Engineer: The target is a DUF4406 domain-containing protein, possibly just one domain of it: MKRIYLAGPMTGLPDFNYPAFHAEAARLRQLGYHVENPAENPAPACGTWAGYMRLALVQLVTCDSIALLPGWIHSKGARLEFTVAKNLGMRAIDASQITEPARAAA

The starting binder is a nanobody, numbered sequentially rather than by an antibody scheme: EVQLVESGGGLVQPGGSLTLSCAASGFKFAPYVMAWYRQAPGKKRELVAGVDKDGLAFYMDSVKGRFTISRDNAKNSVYLQMNSLRAEDTAVYYCAAGEEDDSEPAYWGQGTLVTVSS

The predicted pose of the binder on its target:
């Protein structure tokens, strides 16, 4: 596990839940992981959910793992990302369970 | 009054099977994402499996291939078939309901205890 995509709920939460995404990305980066954090993405020109999702999916497919924030199962976007990740053979794990420093690939 | 009532918990031997049920009332069940969570002693509550309004199921890696979530909108019910049970599956299991595009459950059941022990 070297390159992690963060997935979780945004719609309907205060500040789109960005503080939770940013905090978790910072924590995982301190452990030495490369983190793709969709909350860092610029707003797409169209401003639509599909536009945000296109940017997110480009990030996702570069990762070997998807790390899941609490409540992701109720988020349409996070469920789509989970489905793509699992069909690409990516590891899925609760973000809070990633506590060990990143290791060199075997 | 909204209620999610879990049933089917109990004591089972390792390798055994158990079916949990969750009966919902007091809200429009069909558009909700339904999920099972569990909480082992001294641990945080964790997602086990979920099923969206169209019946598409999602499983955490720890249970995939062993557990099956399903729903019956006519009976306002969701189920968790648990096979090949292990000691680490011991927990209180909770049913939860959340709307699409909401990011957290709106409703929780009271939980049903599953103990996997020799």
């Amino acid at each position: 596990m070297k390159r992690i995509y963060l997935a979780g709920p945004m719609t309907g939460l205060p500040d789109f839940n960005y503080p939770a995404f940013h905090a978790e990305a910072a924590r995982l980066r301190q452990l030495g992981y490369h983190v793709e954090n969709p909350a860092e993405n610029p707003a797409p020109a169209c401003g639509t959910w599909a536009g945000y999702m296109r940017l997110a999916l480009v990030q996702l497919v570069t990762c070997d793992s998807i790390a899941l924030l609490p409540g992701w199962i109720h988020s349409k976007g996070a469920r789509l990302e989970f489905t793509v990740a699992k069909n690409l053979g990516m590891r899925a794990i609760d973000a809070s369970q990633i506590t060990e420093p990143a290791r060199a690939a075997a | 009054e909204v209620q999610l009532v879990e049933s089917g918990g109990g004591l089972v031997q390792p390798g055994g099977s158990l079916t949990l049920s969750c009966a919902a009332s007091g809200f429009k069940f069909a558009p909700y994402v339904m999920a099972w969570y569990r909480q082992a002693p001294g641990k945080k509550r964790e997602l086990v499996a979920g099923v969206d309004k169209d019946g598409l199921a999602f499983y955490m890696d720890s249970v995939k291939g062993r557990f099956t979530i399903s729903r019956d909108n006519a009976k306002n019910s969701v189920y968790l078939q648990m096979n090949s049970l292990r000691a680490e599956d011991t927990a209180v299991y909770y049913c939860a309901a959340g709307e699409e595009d909401d990011s957290e459950p709106a409703y929780w059941g009271q939980g049903t205890l599953v103990t996997v022990s020799s």

How does it sit on the target?

Analyst: Every structure and outcome here is a model's prediction, untested by experiment. The binder gathers around a helical stretch of the target containing Trp72, Ile73 and His74. Binder Val33 in CDR1 rests against Ile73 and His74, while Phe58 in CDR2 covers target Trp72, Ile73, Arg79 and Phe82. In CDR3, Glu100 forms a salt bridge with target Arg79, Ser103 meets target Pro9 and Leu13, and Pro105 leans on His74.

The framework takes part too. Its Leu47 and Met60 lie against Trp72, its Tyr37 hydrogen-bonds to His74, and its Asp61 pairs with target Lys86. Binder Glu46 sits near target Asp94, another negative charge.

Engineer: Is threonine in place of binder Ala57 harmful or helpful to the modelled complex?

Analyst: Neither; it is predicted to be roughly neutral and is not kept. Neither side chain holds a steady contact from this CDR2 position. Binder Asp52 gains a salt bridge to target Arg79, without evident benefit.

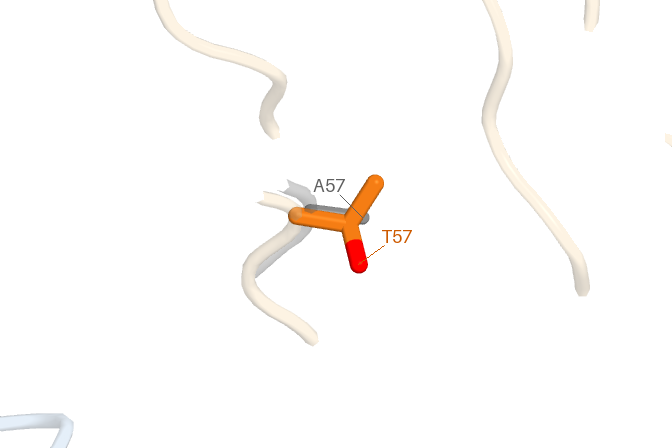
Threonine in place of Ala57, with the old side chain gray and the new one orange; target residues, blue in close-ups, are too distant to appear here. Here and below, any dashes link polar atoms that lie close in one sampled model; the text counts only contacts that most of the models share.

Engineer: What would you anticipate from leucines in place of both Gly98 and Asp102 in CDR3?

Analyst: A large decline in predicted binding. Both original residues only graze target His74, and the candidate has no reliable placement on the target. The added bulk may disturb the loop, but neither substitution can be blamed alone.

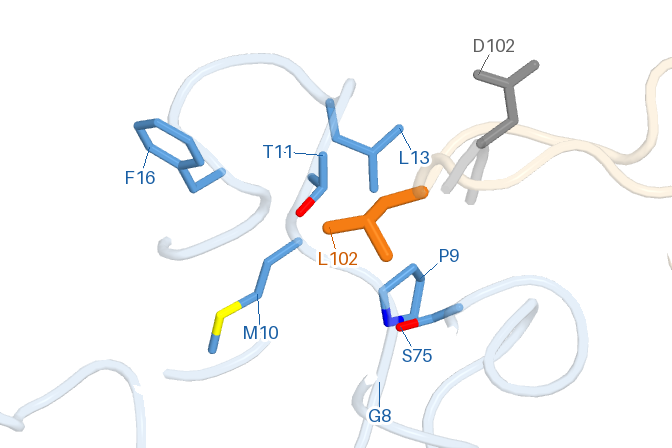
Leucine in place of Asp102, laid onto the earlier design's pose near target Pro9, Thr11, Leu13 and Ser75.

Engineer: Is predicted binding gained or reduced with leucine in place of binder Gly98 and proline in place of Ser103?

Analyst: Sharply reduced, in the prediction. Ser103 originally lies against target Pro9 and Leu13, and now no dependable bound arrangement emerges. Removing glycine and adding proline both restrict the backbone, so CDR3 may be unable to take the shape it needs.

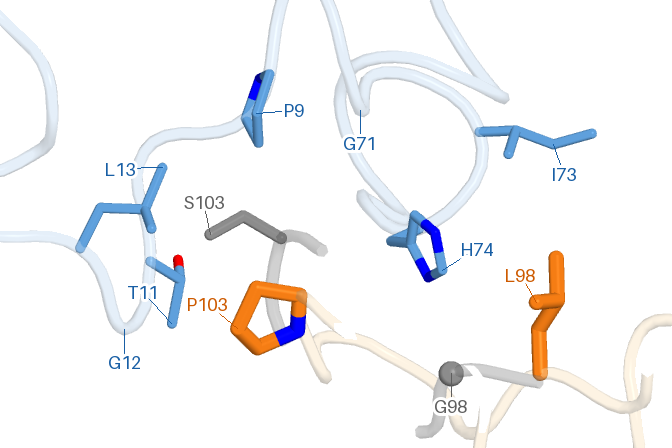
Proline in place of Ser103 and leucine in place of Gly98, with target Pro9, Leu13, Ile73 and His74.

Engineer: With histidine in place of Gly98 and aspartate in place of Glu100, is the binder predicted to be stronger or weaker than the best design so far?

Analyst: It is predicted to be much weaker. Aspartate keeps the charge that pairs with target Arg79 but has less reach, and histidine adds a ring near target His74. Either could matter, though the pose is too uncertain to tell.

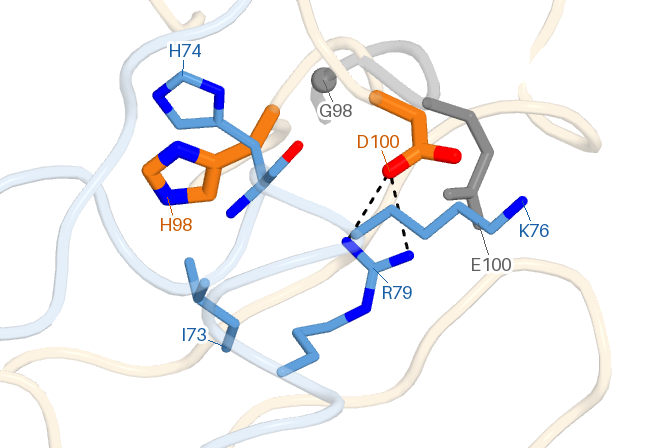
Aspartate in place of Glu100 and histidine in place of Gly98, with target His74, Lys76 and Arg79.

Engineer: Are tyrosine in place of binder Val33 and glutamate in place of Gly98 expected to increase affinity?

Analyst: No; a large decrease is expected, and the binder finds no convincing position. Tyrosine may be too big for valine's spot against target Ile73 and His74. However, this candidate also shares the loss of Gly98 with the previous three, which makes that position a suspect.

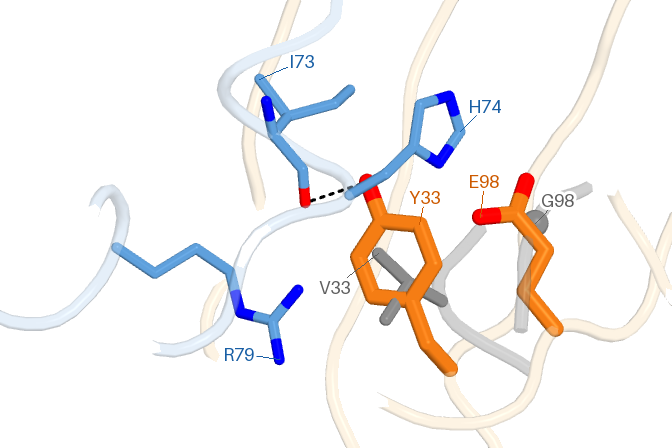
Tyrosine in place of Val33 and glutamate in place of Gly98, with target Ile73, His74 and Arg79.

Engineer: Are glutamine in place of binder Phe58 and leucine in place of Ser103 harmful or helpful?

Analyst: Very harmful to the modelled complex, which has no trustworthy pose. Polar glutamine probably cannot replace the phenyl ring on the largely hydrophobic patch around target Ile73 and Phe82. Leucine might also crowd target Pro9 and Leu13, and the two effects cannot be separated.

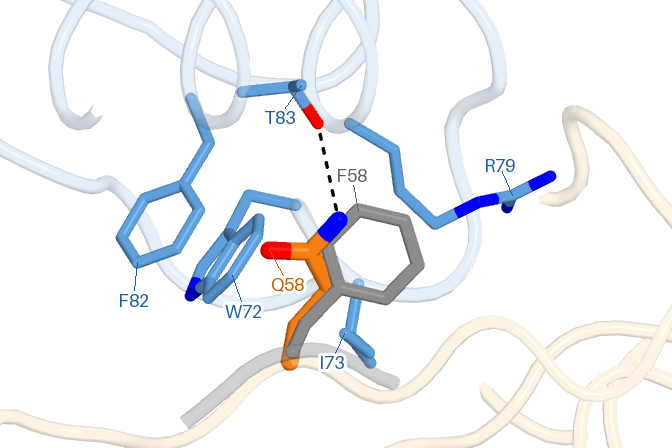
Glutamine in place of Phe58, with target Trp72, Ile73, Arg79 and Phe82.

Engineer: What outcome would you anticipate for threonine in place of Glu104 in CDR3?

Analyst: Essentially no change in predicted binding. Either residue just brushes target His74. Binder Tyr37 loses its hydrogen bond to His74 and binder Ser103 leaves target Pro9, suggesting that those contacts are dispensable.

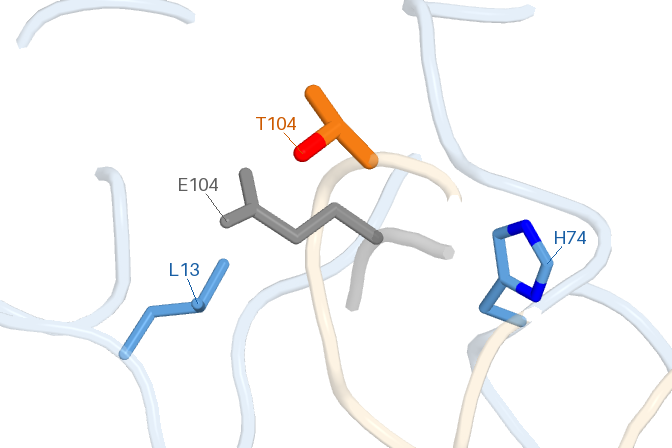
Threonine in place of Glu104, with target Leu13 and His74.

Engineer: Is modelled binding gained or reduced with tyrosine in place of binder Ala97?

Analyst: Neither; it is predicted to be about unchanged, so the starting sequence remains the best design so far. Alanine, at the base of CDR3, has no lasting target contact, and tyrosine only skims His74. A new contact between binder Val33 and target Arg79 brings no apparent advantage.

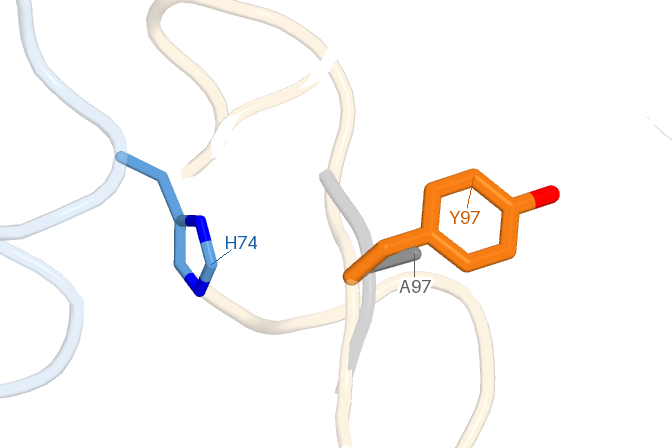
Tyrosine in place of Ala97, with target His74.

Engineer: Is the candidate with serine in place of Pro105 in CDR3 a stronger or weaker binder in the model?

Analyst: Much stronger, by prediction, and it becomes the best design so far. The contacts don't explain this. Proline rests on target His74 whereas serine has no steady partner, and the binder also loses the Tyr37 bond to His74 and the Ser103 contact with target Pro9. Perhaps removing proline's rigid ring lets the loop settle more comfortably.

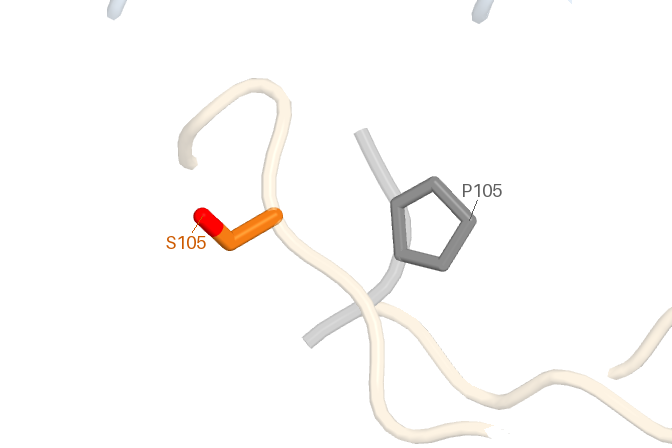
Serine in place of Pro105, with the old binder laid onto the new pose and no target residue near enough to draw.

Engineer: With Ser105 carried forward, are leucine in place of binder Glu100 and threonine in place of Asp101 expected to increase affinity?

Analyst: No; a large decrease is expected. In the best design so far, Glu100 lies against target Lys76 and pairs with Arg79. Binder Asp101 contacts target Thr11, makes a backbone-to-backbone hydrogen bond with His74, and bonds to the backbone of Lys76. The replacements keep only glancing contacts, so losing this polar network is the likely cost, even though binder Tyr37 regains its bond to His74.

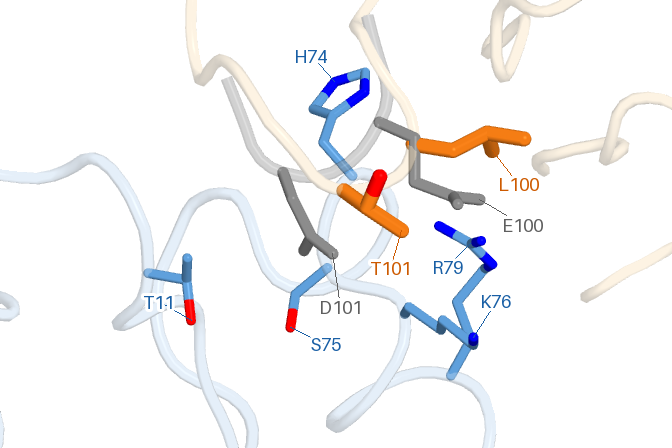
Leucine in place of Glu100 and threonine in place of Asp101, with target Thr11, His74, Lys76 and Arg79.

Engineer: Are aspartate in place of binder Glu99 and arginine in place of Glu100 harmful or helpful?

Analyst: Harmful, the model predicts. Position 99 hardly meets target His74 either way. Arginine gives up the salt bridge and brings positive charge toward target Lys76 and Arg79, a plausible mismatch, although the substitutions are not separated here. Binder Asp101 also loses its backbone bond to His74, while the Tyr37 bond returns.

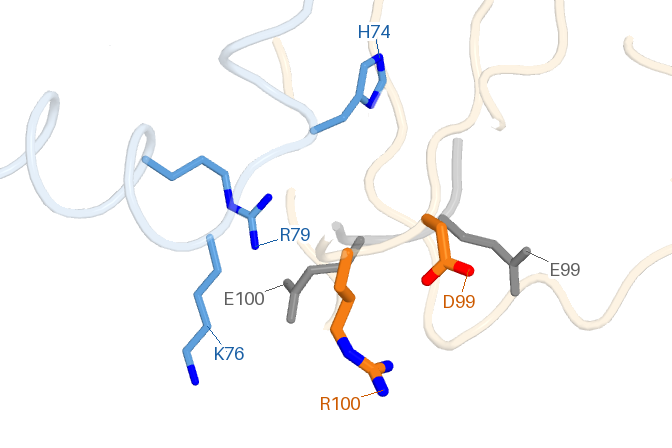
Arginine in place of Glu100 and aspartate in place of Glu99, with target His74, Lys76 and Arg79.

Engineer: What would you anticipate from isoleucine in place of binder Val33 and valine in place of Ala106?

Analyst: An improvement in predicted binding, and both join Ser105 in the best design so far. Isoleucine keeps valine's contacts with target Ile73 and His74. In CDR3, Val106 reaches His74 where alanine has no steady contact, and Ser103 now rests on target Pro9 and His74. Slightly larger hydrophobic side chains seem to fit more snugly, though neither earns the credit alone.

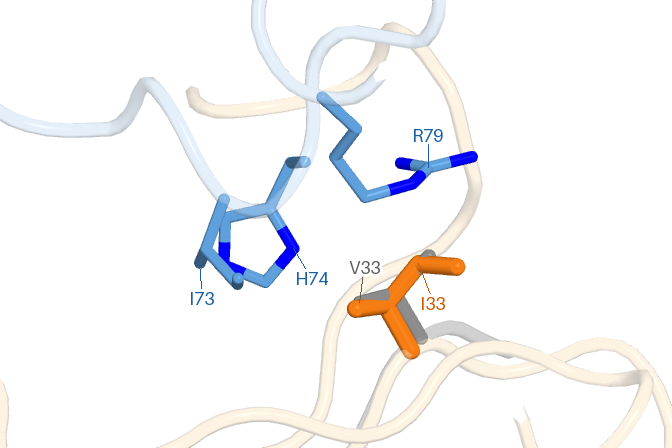
Isoleucine in place of Val33, with target Ile73, His74 and Arg79.

Engineer: Is predicted binding gained or reduced with tryptophan in place of binder Asp101?

Analyst: Greatly reduced, according to the model. Tryptophan still meets target Thr11 but loses the hydrogen bonds to the backbone at His74 and Lys76. Binder Asp61 also loses a bond to the backbone of target Ala92, and binder Ser103 leaves Pro9. A bulky ring apparently cannot stand in for well-placed polar contacts.

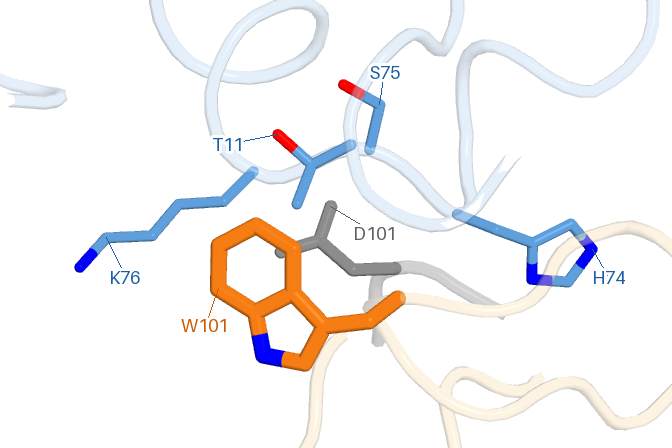
Tryptophan in place of Asp101, with target Thr11, His74, Ser75 and Lys76.

Engineer: Is the binder with alanine in place of Glu99 expected to be stronger or weaker than the best design so far?

Analyst: Neither; it is predicted to be about on par and is not adopted. Both residues merely graze target His74, so this CDR3 charge appears to contribute little.

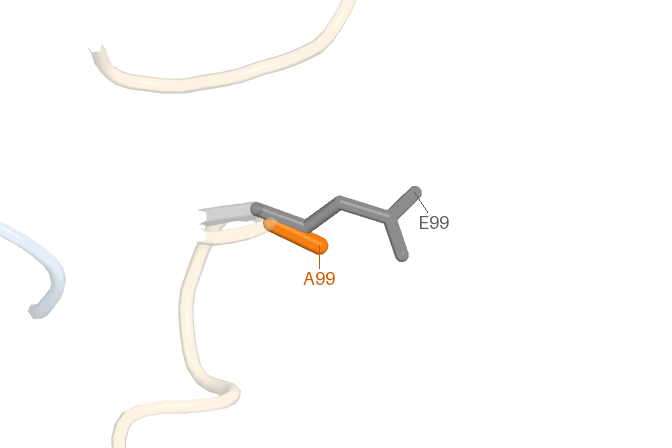
Alanine in place of Glu99, with no target residue close enough to show.

Engineer: Is glutamate in place of binder Asp101 expected to increase affinity?

Analyst: No; essentially no change is expected, and aspartate stays. Glutamate preserves the contact with target Thr11 and the bonds to His74 and Lys76. It also reaches target Ser75, while binder Glu100 slips off Lys76. Either acid seems able to support this network.

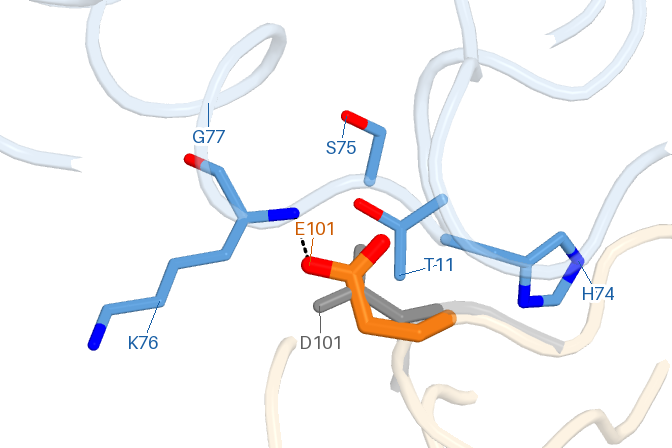
Glutamate in place of Asp101, with target Thr11, His74, Ser75 and Lys76.

Engineer: Is threonine in place of binder Gly98 harmful or helpful?

Analyst: Very harmful in the prediction, and here the substitution stands alone. Threonine presses against target His74, which glycine scarcely touches, but binder Ile33 and Val106 lose their hold on it. Binder Met60 gains target Trp72, while the bond from binder Asp61 to target Ala92 disappears. Glycine probably leaves the room, or allows the backbone shape, that lets other residues close around His74.

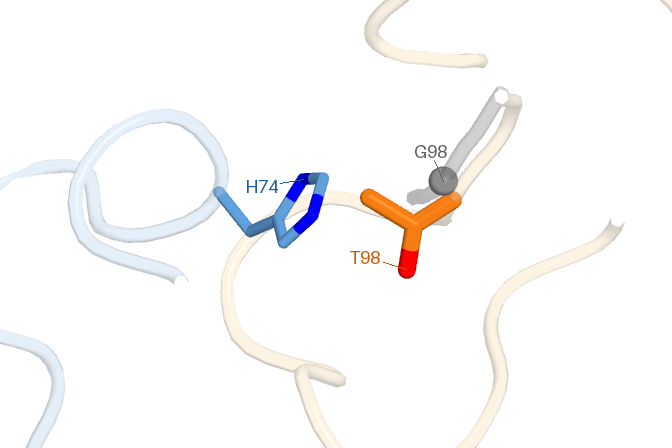
Threonine in place of Gly98, with target His74.

Engineer: What outcome would you anticipate for alanine in place of binder Glu100?

Analyst: A large decline in predicted binding. Alanine keeps neither the contact with target Lys76 nor the salt bridge to Arg79. With no other contact changing, this is good evidence that the long acidic side chain itself matters.

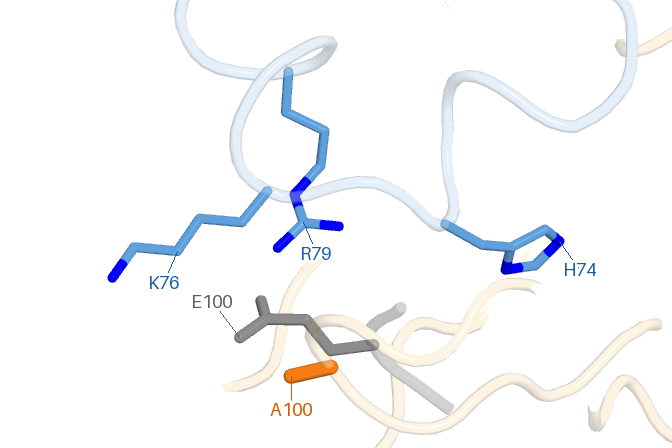
Alanine in place of Glu100, with target His74, Lys76 and Arg79.

Engineer: Is modelled binding gained or reduced with leucine in place of binder Phe58 and asparagine in place of Gly98?

Analyst: It is predicted to be heavily reduced. Leucine still covers target Ile73, Arg79 and Phe82, and adds Trp72. Asparagine moves against target His74 as binder Ser103 and Val106 leave it, and the Asp61 bond to target Ala92 goes again. The resemblance to threonine points toward position 98, without clearing leucine.

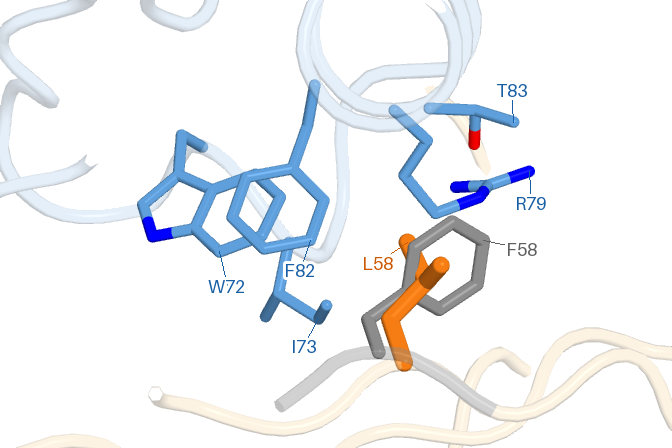
Leucine in place of Phe58, with target Trp72, Ile73, Arg79 and Phe82.

Engineer: With asparagine in place of Tyr59 and alanine in place of Gly98, is the binder predicted to be stronger or weaker than the best design so far?

Analyst: Weaker, by prediction. Position 59 in CDR2 only brushes target Phe82 either way. Even alanine contacts target His74, apparently at the expense of binder Ser103 and Val106. Binder Met60 gains target Trp72, and one like-charge pairing replaces another: binder Glu46 leaves target Asp94 as binder Lys64 approaches target Lys86. Crowding at position 98 fits, though asparagine may contribute.

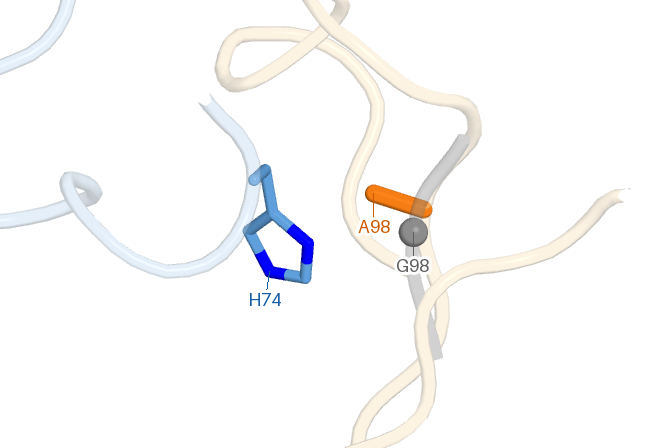
Alanine in place of Gly98, with target His74.

Engineer: Which design is best overall?

Analyst: The one carrying Ile33, Ser105 and Val106. It is predicted to bind far better than the start, with a confidently modelled interface. Its sequence is: EVQLVESGGGLVQPGGSLTLSCAASGFKFAPYIMAWYRQAPGKKRELVAGVDKDGLAFYMDSVKGRFTISRDNAKNSVYLQMNSLRAEDTAVYYCAAGEEDDSESVYWGQGTLVTVSS

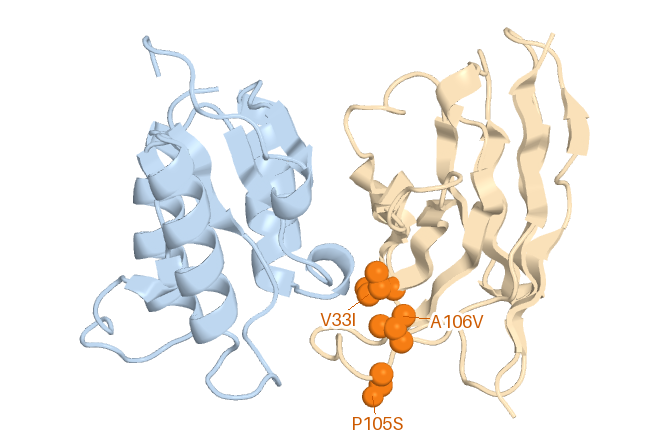
The whole final complex, with the target pale blue, the binder pale orange and the side chains that differ from the start as orange spheres.

Engineer: What does this target want from a binder?

Analyst: The predictions favor hydrophobic cover over target Leu68, Trp72, Ile73 and Phe82, supplied by binder Ile33, Leu47, Phe58 and Met60, with binder Asp61 pairing with target Lys86. In CDR3 they favor glutamate at 100 for target Arg79, and either acid at 101 for hydrogen bonds to the target backbone. They prefer serine to proline at binder position 105, and Ile33 together with Val106 around target His74.

They argue against replacing binder Gly98, since every candidate that does so fares worse, and against removing the acids at 100 and 101. Binder positions 57, 97, 99 and 104 tolerate the single substitutions tried but gain nothing. Above all, the predictions favor a close, uncrowded fit around His74, with negative charge placed where it has a partner.